User: The target is a bacterial acetyltransferase (GNAT) family protein: MTQTETEILPFDRTTHLDDLLKLTVRAWEPVFPKMERAIPGYVYDSFYPKGWKTRQLDDVRTMCKDPDVHLFITRTDGKMSGYLGVKSHEEDNMGEIYIIAVDPDFQRHGIGRTLMDFAFDWMRDEGLAMVMVETGGDPGHAPARAVYEDAGFERYPVARYFRKL

The starting binder is a nanobody, numbered sequentially: QVQLQESGGGLVQSGGSLRLSCAASRNNVSNGFNGWYRQAPGNQRELVASIMSRGRILYVDSVKGRFTISRDIAENTVYLQMNSLNPEDTAVYYCKGRETSKTGRKYYWGKGTQVTVSS

Co-folded model of the target and the binder:
């Protein structure tokens, strides 16, 4: 019999924002250094001139105010353990997992699966026919690619090119 | 056309209870989304509680443990039991329903019922 309890809640900016921002830094800490090594330096420097933490936190703050992004958190044993943002693209009959994050201390607790299953239910309730998630092809995102493929996502091939001017 | 009628609002003292009802004119309660929202003066309408189409129930953190959403399919009615009320719960409460058809989803709002919690 497990003693671990995880609940899903709608995000509330007045009570959850600070914990969500702290979780954001923790969840992306292992990703950004690997991604920086895998892409051209001028691209990284242009996107993150003040560092990735500043940019990521600013982007997440903006997301938290965006009415098109529907946000949910998980709380496990009284602590925020993850969060999920979803969007609808009604003209494409498609849902999007816009962002999904799990606190490293709660890895292997099934939080990511719990959030993905919730996202699928949310999108089914919206009448959407398919779900999309984007992730990088770099080594830092290899764990995410594995998780999505294990969940039954099929890869849409894309390429992104840069050239210094 | 689906019509939603809220009832059960009123004035109550802090610590008290109210039970809100939302009756639908057509059967849109079973197998569908049902939700309660509230709007305080000067604020945007916010979700309070919902029942998703596959039965998952969500509560906003500020009401969890105090409010209970339920539905009675036979009566085509959704309820919100509100216990341990405090003045911050003062708002107009709206029910929201959804009807799914081949042409898409239609969302329906009730006219609202006032809940006032005095200290």
């Amino acid at each position: 019999m497990t003693q671990t309890e995880t609940e899903i809640l709608p995000f509330d900016r007045t009570t959850h924002l600070d914990d969500l921002l702290k979780l954001t830094v923790r969840a992306w800490e292992p990703v950004f250094p690997k991604m920086e090594r895998a892409i051209p330096g001028y691209v990284y420097d242009s996107f993150y001139p003040k560092g990735w933490k500043t940019r990521q936190l600013d982007d997440v703050r903006t997301m938290c105010k965006d009415p098109d992004v529907h946000l949910f958190i998980t709380r496990t044993d009284g602590k925020m353990s993850g969060y999920l943002g979803v969007k609808s693209h009604e003209e494409d009959n498609m849902g999007e997992i816009y962002i999904i994050a799990v606190d490293p201390d709660f890895q292997r607790h099934g939080i990511g699966r719990t959030l993905m299953d919730f996202a699928f239910d949310w999108m089914r309730d919206e009448g959407l026919a398919m779900v999309m998630v984007e992730t990088g092809g770099d080594p830092g995102h290899a764990p995410a690619r594995a998780v999505y493929e294990d969940a039954g996502f099929e890869r849409y091939p894309v390429a992104r090119y840069f050239r210094k001017l | 056309q689906v019509q939603l009628q809220e009832s059960g609002g009123g004035l109550v003292q802090s610590g008290g209870s109210l039970r809100l009802s939302c009756a639908a004119s057509r059967n849109n309660v079973s197998n569908g989304f049902n939700g309660w929202y509230r709007q305080a003066p000067g604020n945007q309408r916010e979700l309070v509680a919902s029942i998703m189409s596959r039965g998952r129930i969500l509560y906003v953190d500020s009401v969890k443990g105090r409010f209970t959403i339920s539905r009675d399919i036979a009566e085509n009615t959704v309820y919100l039991q509100m216990n341990s009320l405090n003045p911050e719960d003062t708002a107009v409460y709206y029910c929201k329903g959804r009807e799914t058809s081949k042409t898409g989803r239609k969302y329906y709002w009730g006219k609202g019922t006032q809940v006032t919690v005095s200290s």

Model: All structures and effects described here are computer predictions and may not reflect real binding.

User: Does changing the binder's Arg56 to Lys, Arg98 to Lys and Arg105 to Tyr improve or spoil binding?

Model: It is predicted to spoil it. Originally, Arg56 forms a salt bridge with the target's Asp121, Arg98 forms one with Glu126, and Arg105 hydrogen-bonds to Glu126's backbone. Disturbing these contacts together may cost too much, though the variant has no reliable pose to inspect.

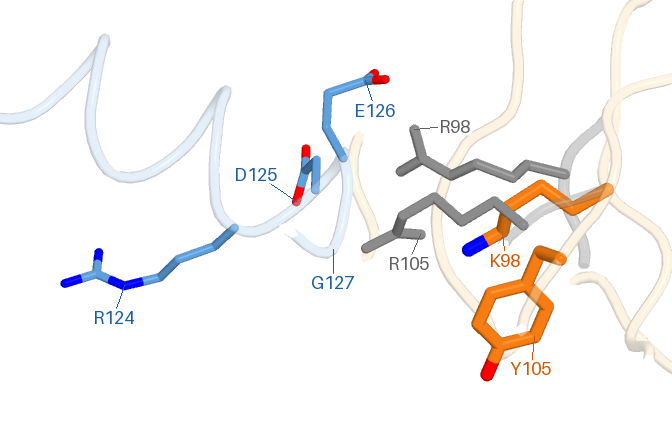
Arg105 to Tyr and Arg98 to Lys, overlaid on the earlier pose near Asp125 and Glu126, with old side chains gray, new ones orange and target residues blue. Only one of the repeated predictions is pictured each time, with dashes for its possible hydrogen bonds; the discussion ignores those that don't recur across predictions.

User: Is binding preserved with Leu58 to Phe and Tyr59 to Ser?

Model: No, predicted binding is reduced. Leu58 in CDR2 rests against the target's hydrophobic Pro10, Phe72 and Phe118, while Tyr59 only grazes the target. Phenylalanine may fit poorly there, but its placement is uncertain.

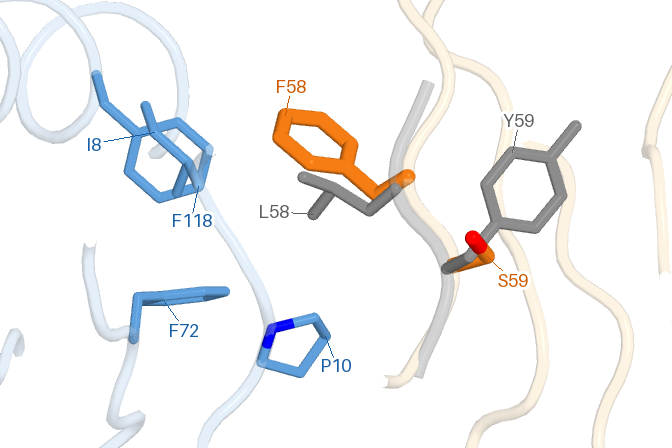
Leu58 to Phe and Tyr59 to Ser, overlaid near target Pro10, Phe72 and Phe118.

User: Does Leu58 to Phe with Arg105 to Ile bind more tightly than the current lead?

Model: No, modelled binding is weaker, with no dependable pose. Besides altering the hydrophobic contact, this removes a positive charge from CDR3 beside the target's Glu126. Either edit could be responsible.

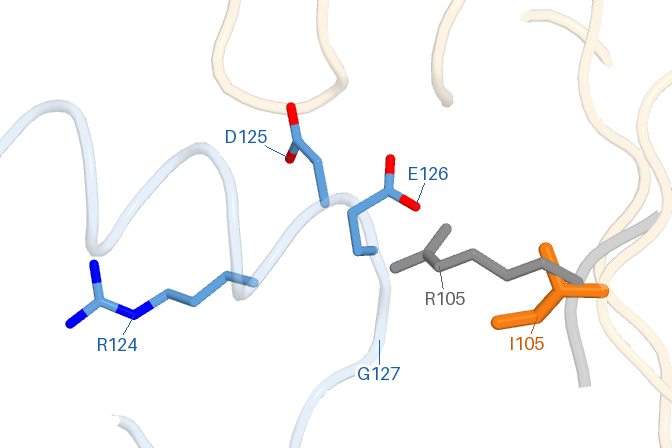
Arg105 to Ile, overlaid near target Asp125 and Glu126.

User: Do Arg54 to Tyr and Arg105 to Ile damage the interface?

Model: Yes, binding is expected to suffer. Arg54 lies against the target's Arg124, so tyrosine would remove a repulsion, but isoleucine cannot make Arg105's side-chain hydrogen bonds. The new contacts are unresolved.

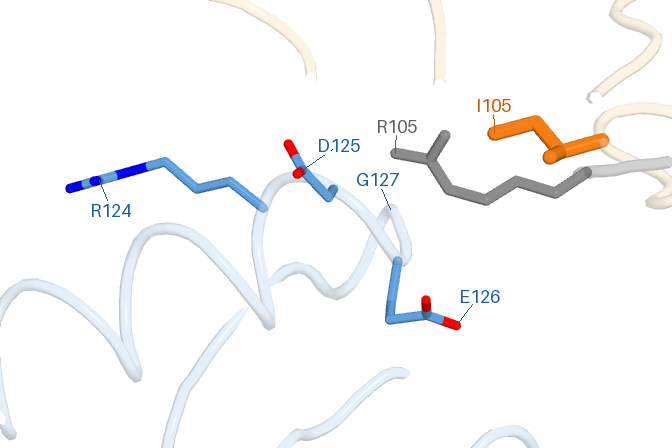
Arg105 to Ile, overlaid near target Arg124 to Gly127.

User: What follows from Leu58 to Val, Arg98 to Lys and Tyr107 to Phe?

Model: Decline, as predicted. Valine may be too short for Leu58's hydrophobic patch, lysine alters a contact with the target's Asp125 and Glu126, and Tyr107 loses its hydroxyl near Glu126. No trustworthy pose emerges to distinguish these effects.

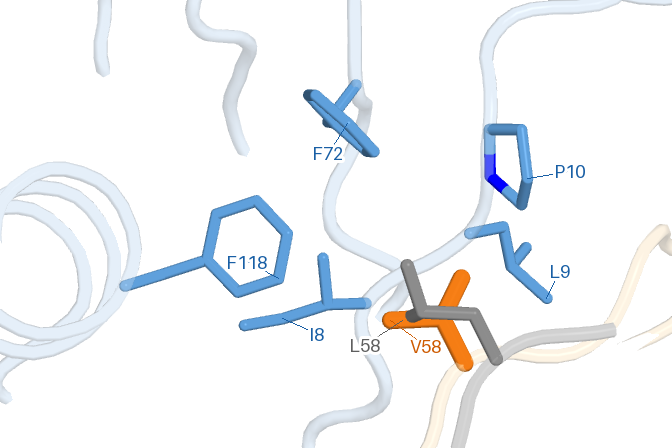
Leu58 to Val beside target Pro10, Phe72 and Phe118.

User: Do Ser53 to Glu, Tyr59 to Ala and Tyr107 to Trp help or hurt?

Model: Neither, in the predictions, so the starting design remains the current lead. Glu53 keeps the backbone hydrogen bond to the target's Asp125, but trades serine's side-chain bond for a nearby like charge. Positions 59 and 107 still only brush the target.

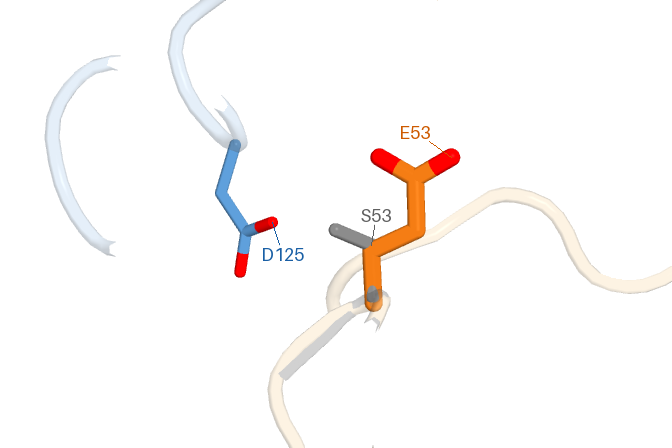
Ser53 to Glu beside target Asp125.

User: Is binding preserved with Arg98 to Lys and Thr100 to Ile?

Model: Preserved and improved, as modelled, making this the current lead. Lys98 forms salt bridges with both Asp125 and Glu126 of the target, where arginine paired only with Glu126. Ile100 packs against Glu126, where threonine had no steady contact. These gains apparently outweigh lost contacts with the target's Pro10 and His16.

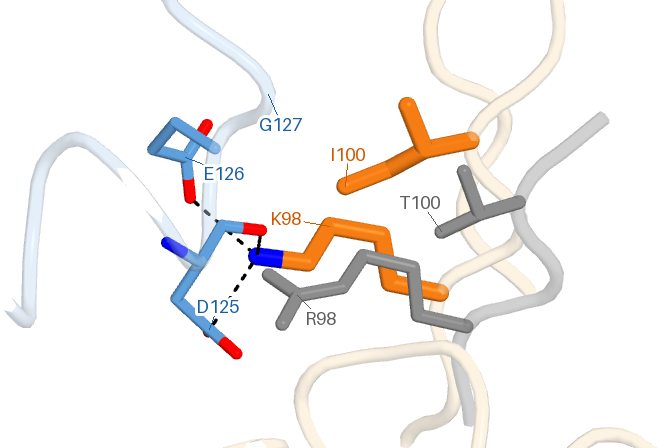
Arg98 to Lys and Thr100 to Ile beside target Asp125 and Glu126.

User: Does Leu58 to Met with Tyr59 to Arg bind more tightly?

Model: No, predicted binding is weaker and the pose uncertain. Leu58 now sits against the target's Ile8, Phe72 and Phe118. Phenylalanine, valine and methionine have all fared worse here, suggesting leucine's shape matters, although each came with other edits.

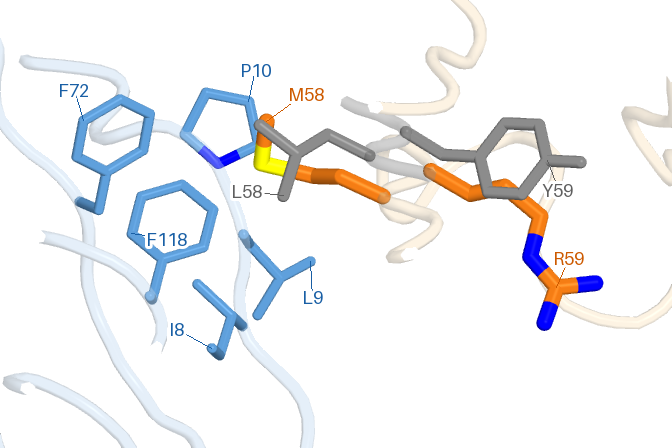
Leu58 to Met and Tyr59 to Arg beside target Ile8, Phe72 and Phe118.

User: Do Gly32 to Arg, Met52 to Leu and Ser53 to Arg damage the interface?

Model: Yes, predicted binding suffers badly. Met52 covers the target's Phe118, Trp122 and Asp125, Ser53 hydrogen-bonds to Asp125, and Gly32 grazes it. Arginines should suit that acid, and without a credible pose the decline is unexplained.

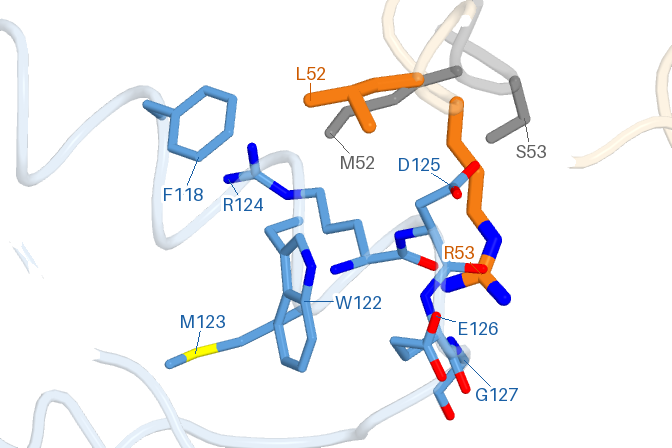
Ser53 to Arg and Met52 to Leu, overlaid near target Phe118, Trp122 and Asp125.

User: Briefly, what follows from Ser53 to Met, Arg56 to Gln, Arg105 to Gln and Tyr107 to Arg?

Model: A steep predicted decline, with no settled pose. The edits remove the charges pairing Arg56 with the target's Asp121 and Arg105 with Glu126, plus the hydroxyls bonding Ser53 to Asp125 and Tyr107 to Glu126. The combined loss may be too great.

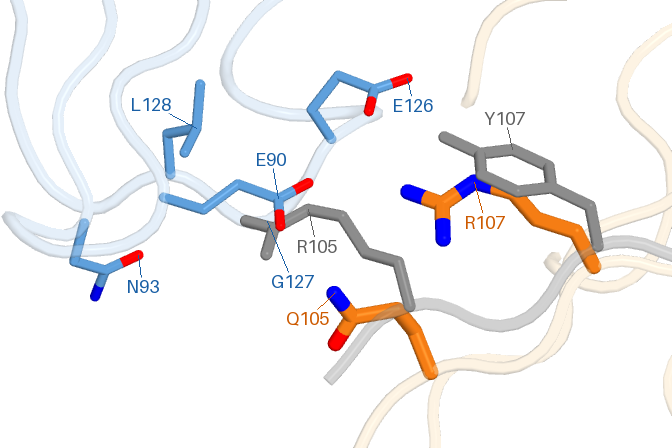
Arg105 to Gln and Tyr107 to Arg, overlaid near target Glu90 and Glu126.

User: Do Met52 to Ile, Ser53 to Thr and Tyr107 to Trp improve or spoil binding?

Model: They are predicted to spoil it severely. Isoleucine and threonine branch next to the backbone, which may crowd the target helix carrying Asp125, and tryptophan lacks the hydroxyl Tyr107 offers Glu126. The pose is too doubtful to confirm either idea.

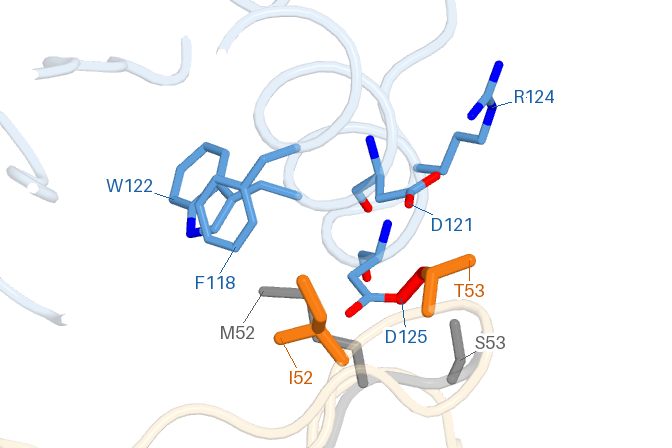
Met52 to Ile and Ser53 to Thr beside target Trp122 and Asp125.

User: Is binding preserved with Arg54 to Ser, Ile100 to Met and Arg105 to Tyr?

Model: No, modelled binding falls sharply and the pose is unclear. In the current lead, Arg54 pairs with the target's Asp121, while Ile100 and Arg105 both meet Glu126. Every variant replacing Arg105 has fared worse, hinting at its importance without isolating it.

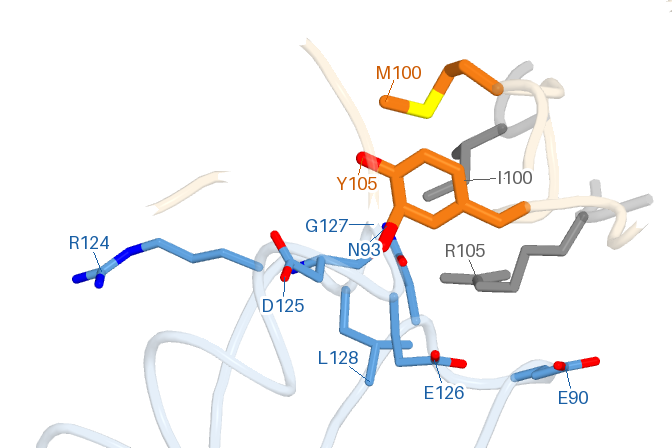
Arg105 to Tyr and Ile100 to Met beside target Glu90 and Glu126.

User: Does the variant with Asn31 to Leu, Gly32 to Arg and Arg54 to Ser bind more tightly?

Model: Yes, it is predicted to, and it becomes the current lead. Ser54 gives up the salt bridge with the target's Asp121 but avoids the repulsion from Arg124, possibly a favorable trade. Leu31 and Arg32 in CDR1 make no steady target contact, so their share is unclear.

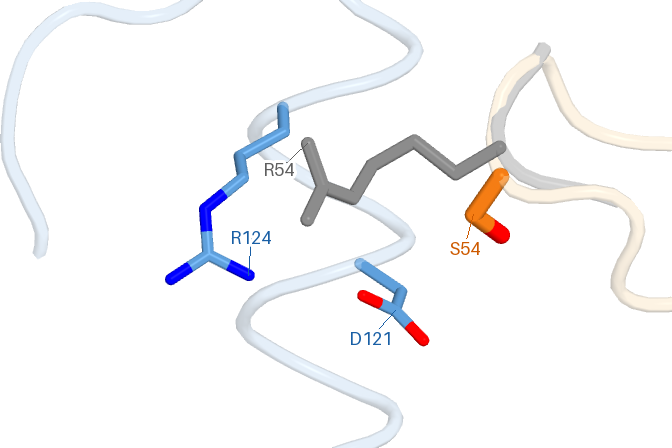
Arg54 to Ser beside target Asp121 and Arg124.

User: Do Val29 to Pro, Met52 to Leu and Arg56 to Thr damage the interface?

Model: No, predicted binding benefits, and all three carry forward. Thr56 keeps contact with the target's Phe118 and replaces the Asp121 salt bridge with a hydrogen bond, while Ser54 gains one to Asp121 too. Leu52 retains Asp121 and Asp125 but leaves Phe118 and Trp122, and Pro29 makes no steady contact. Short hydroxyl side chains seem to suit Asp121.

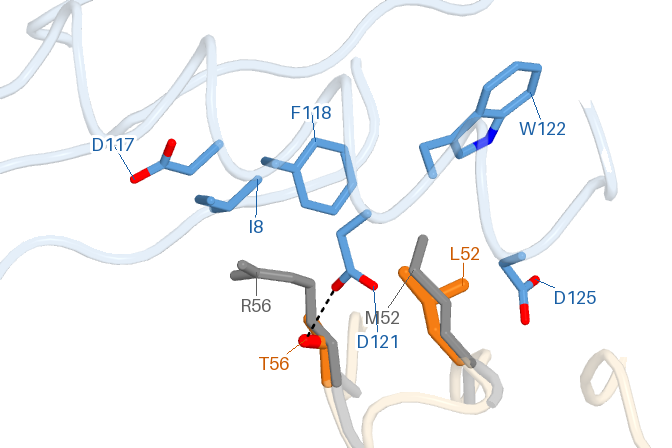
Met52 to Leu and Arg56 to Thr beside target Phe118, Asp121 and Asp125.

User: In short, what follows from Leu52 to Ile and Ile100 to Leu?

Model: A large predicted decline, with no convincing pose. Leu52 packs against the target's Asp121 and Asp125, and Ile100 against Glu126 and Gly127. The edits only move a branch point, so shape probably matters. Both variants containing Ile52 fare much worse, though neither tests it alone.

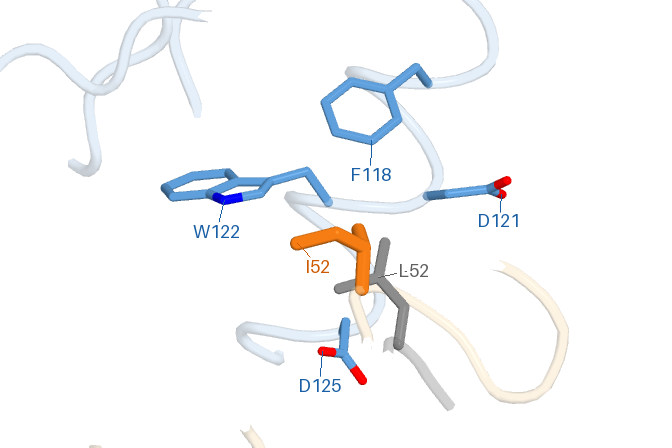
Leu52 to Ile beside target Asp121 and Asp125.

User: Do Phe33 to Pro and Ser53 to Arg help or hurt?

Model: They help predicted binding, giving a new current lead. Arg53 keeps only the backbone hydrogen bond to the target's Asp125. Pro33 makes no steady contact but may reshape CDR1, since Arg32 now forms a salt bridge with Asp125, while Lys98 loses some contact there. Arg32, Leu52 and Arg53 fared badly together earlier, so their surroundings appear to matter.

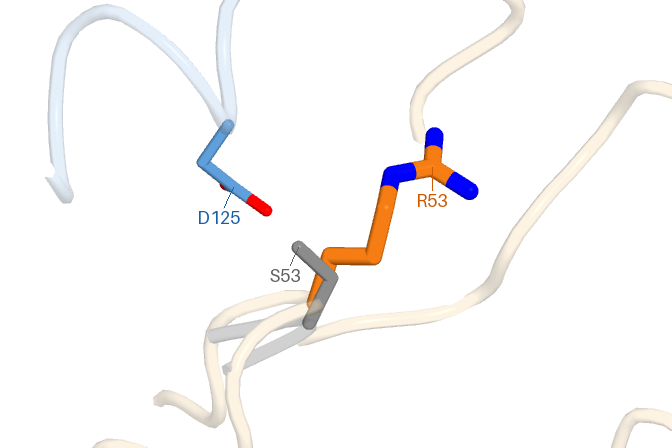
Ser53 to Arg beside target Asp125.

User: Is binding preserved with Leu52 to Arg, Ser54 to Asp, Lys98 to Tyr and Tyr107 to His?

Model: No, predicted binding is greatly reduced, and the binder adopts a different pose. Arg52 meets the target's Asn93, Tyr98 meets Glu91, and His107 bonds to Asp68, His89 and Glu91. Losing Lys98's salt bridges and putting an acid where Ser54 bonded to Asp121 plausibly disfavor the original site.

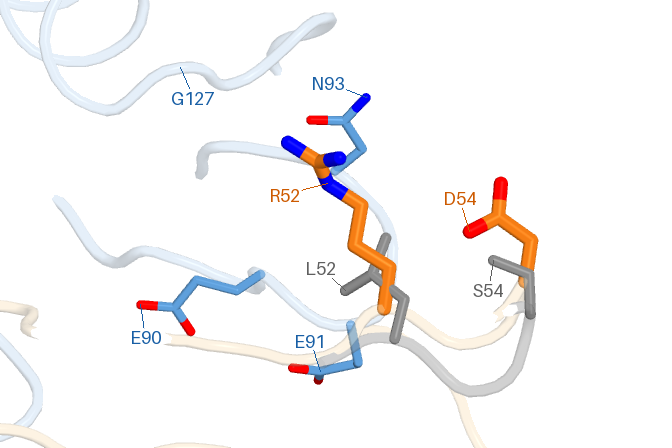
Leu52 to Arg and Ser54 to Asp near target Glu90, Glu91 and Asn93, with the old binder overlaid on the new pose.

User: Does the variant with Asn34 to Met, Tyr59 to Thr, Glu99 to Val and Lys102 to Asp bind more tightly?

Model: Yes, modelled binding is tighter, and it becomes the current lead. Thr59 only skims the target's Leu9 and Pro10, as tyrosine did, and the other new residues make no steady contact. The binder's Asp61 gains packing against the target's His16, but the contacts do little to explain the improvement.

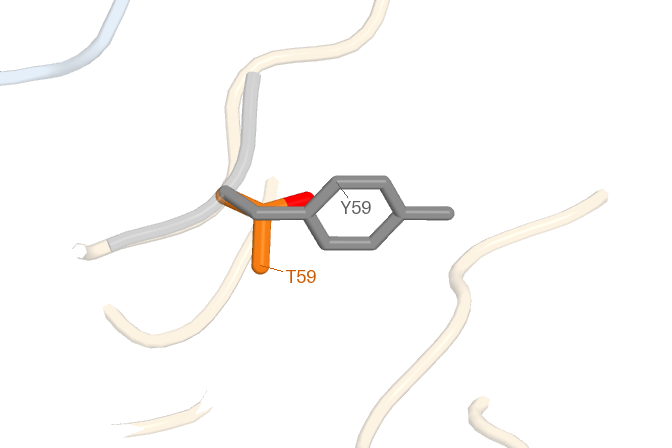
Tyr59 to Thr, with no target residue close enough to be drawn.

User: Which design is best overall, and what does this target want?

Model: That last variant is best, with a confidently modelled interface and far better predicted binding than the start: QVQLQESGGGLVQSGGSLRLSCAASRNNPSLRPMGWYRQAPGNQRELVASILRSGTILTVDSVKGRFTISRDIAENTVYLQMNSLNPEDTAVYYCKGKVISDTGRKYYWGKGTQVTVSS

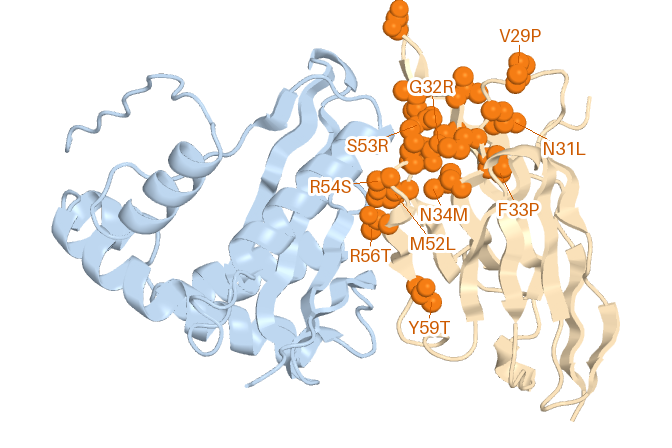
The final complex, target pale blue and binder pale orange, with side chains that differ from the start as orange spheres.

The predictions favor positive charge facing the target's Asp125 and Glu126, supplied by the binder's Arg32 and Lys98. Arg105 and Tyr107 add hydrogen bonds to Glu126, and Ile100 packs against it. Around the target's Asp121, they favor small hydrogen-bonding side chains, Ser54 and Thr56, with Leu52 alongside and the backbone at 53 bonding to Asp125.

The target's hydrophobic Ile8, Pro10, Phe72 and Phe118 suit Leu58, with the framework's Leu47 and Val60 also covering Pro10. The binder's Asp61 and Lys64 pair with the target's Arg75 and Glu7, respectively.

Although these edits were only tried in combinations, the predictions argue against replacing Leu58 or Arg105, isoleucine at 52, a charge of either sign at 54, and removing the positive charge at 98.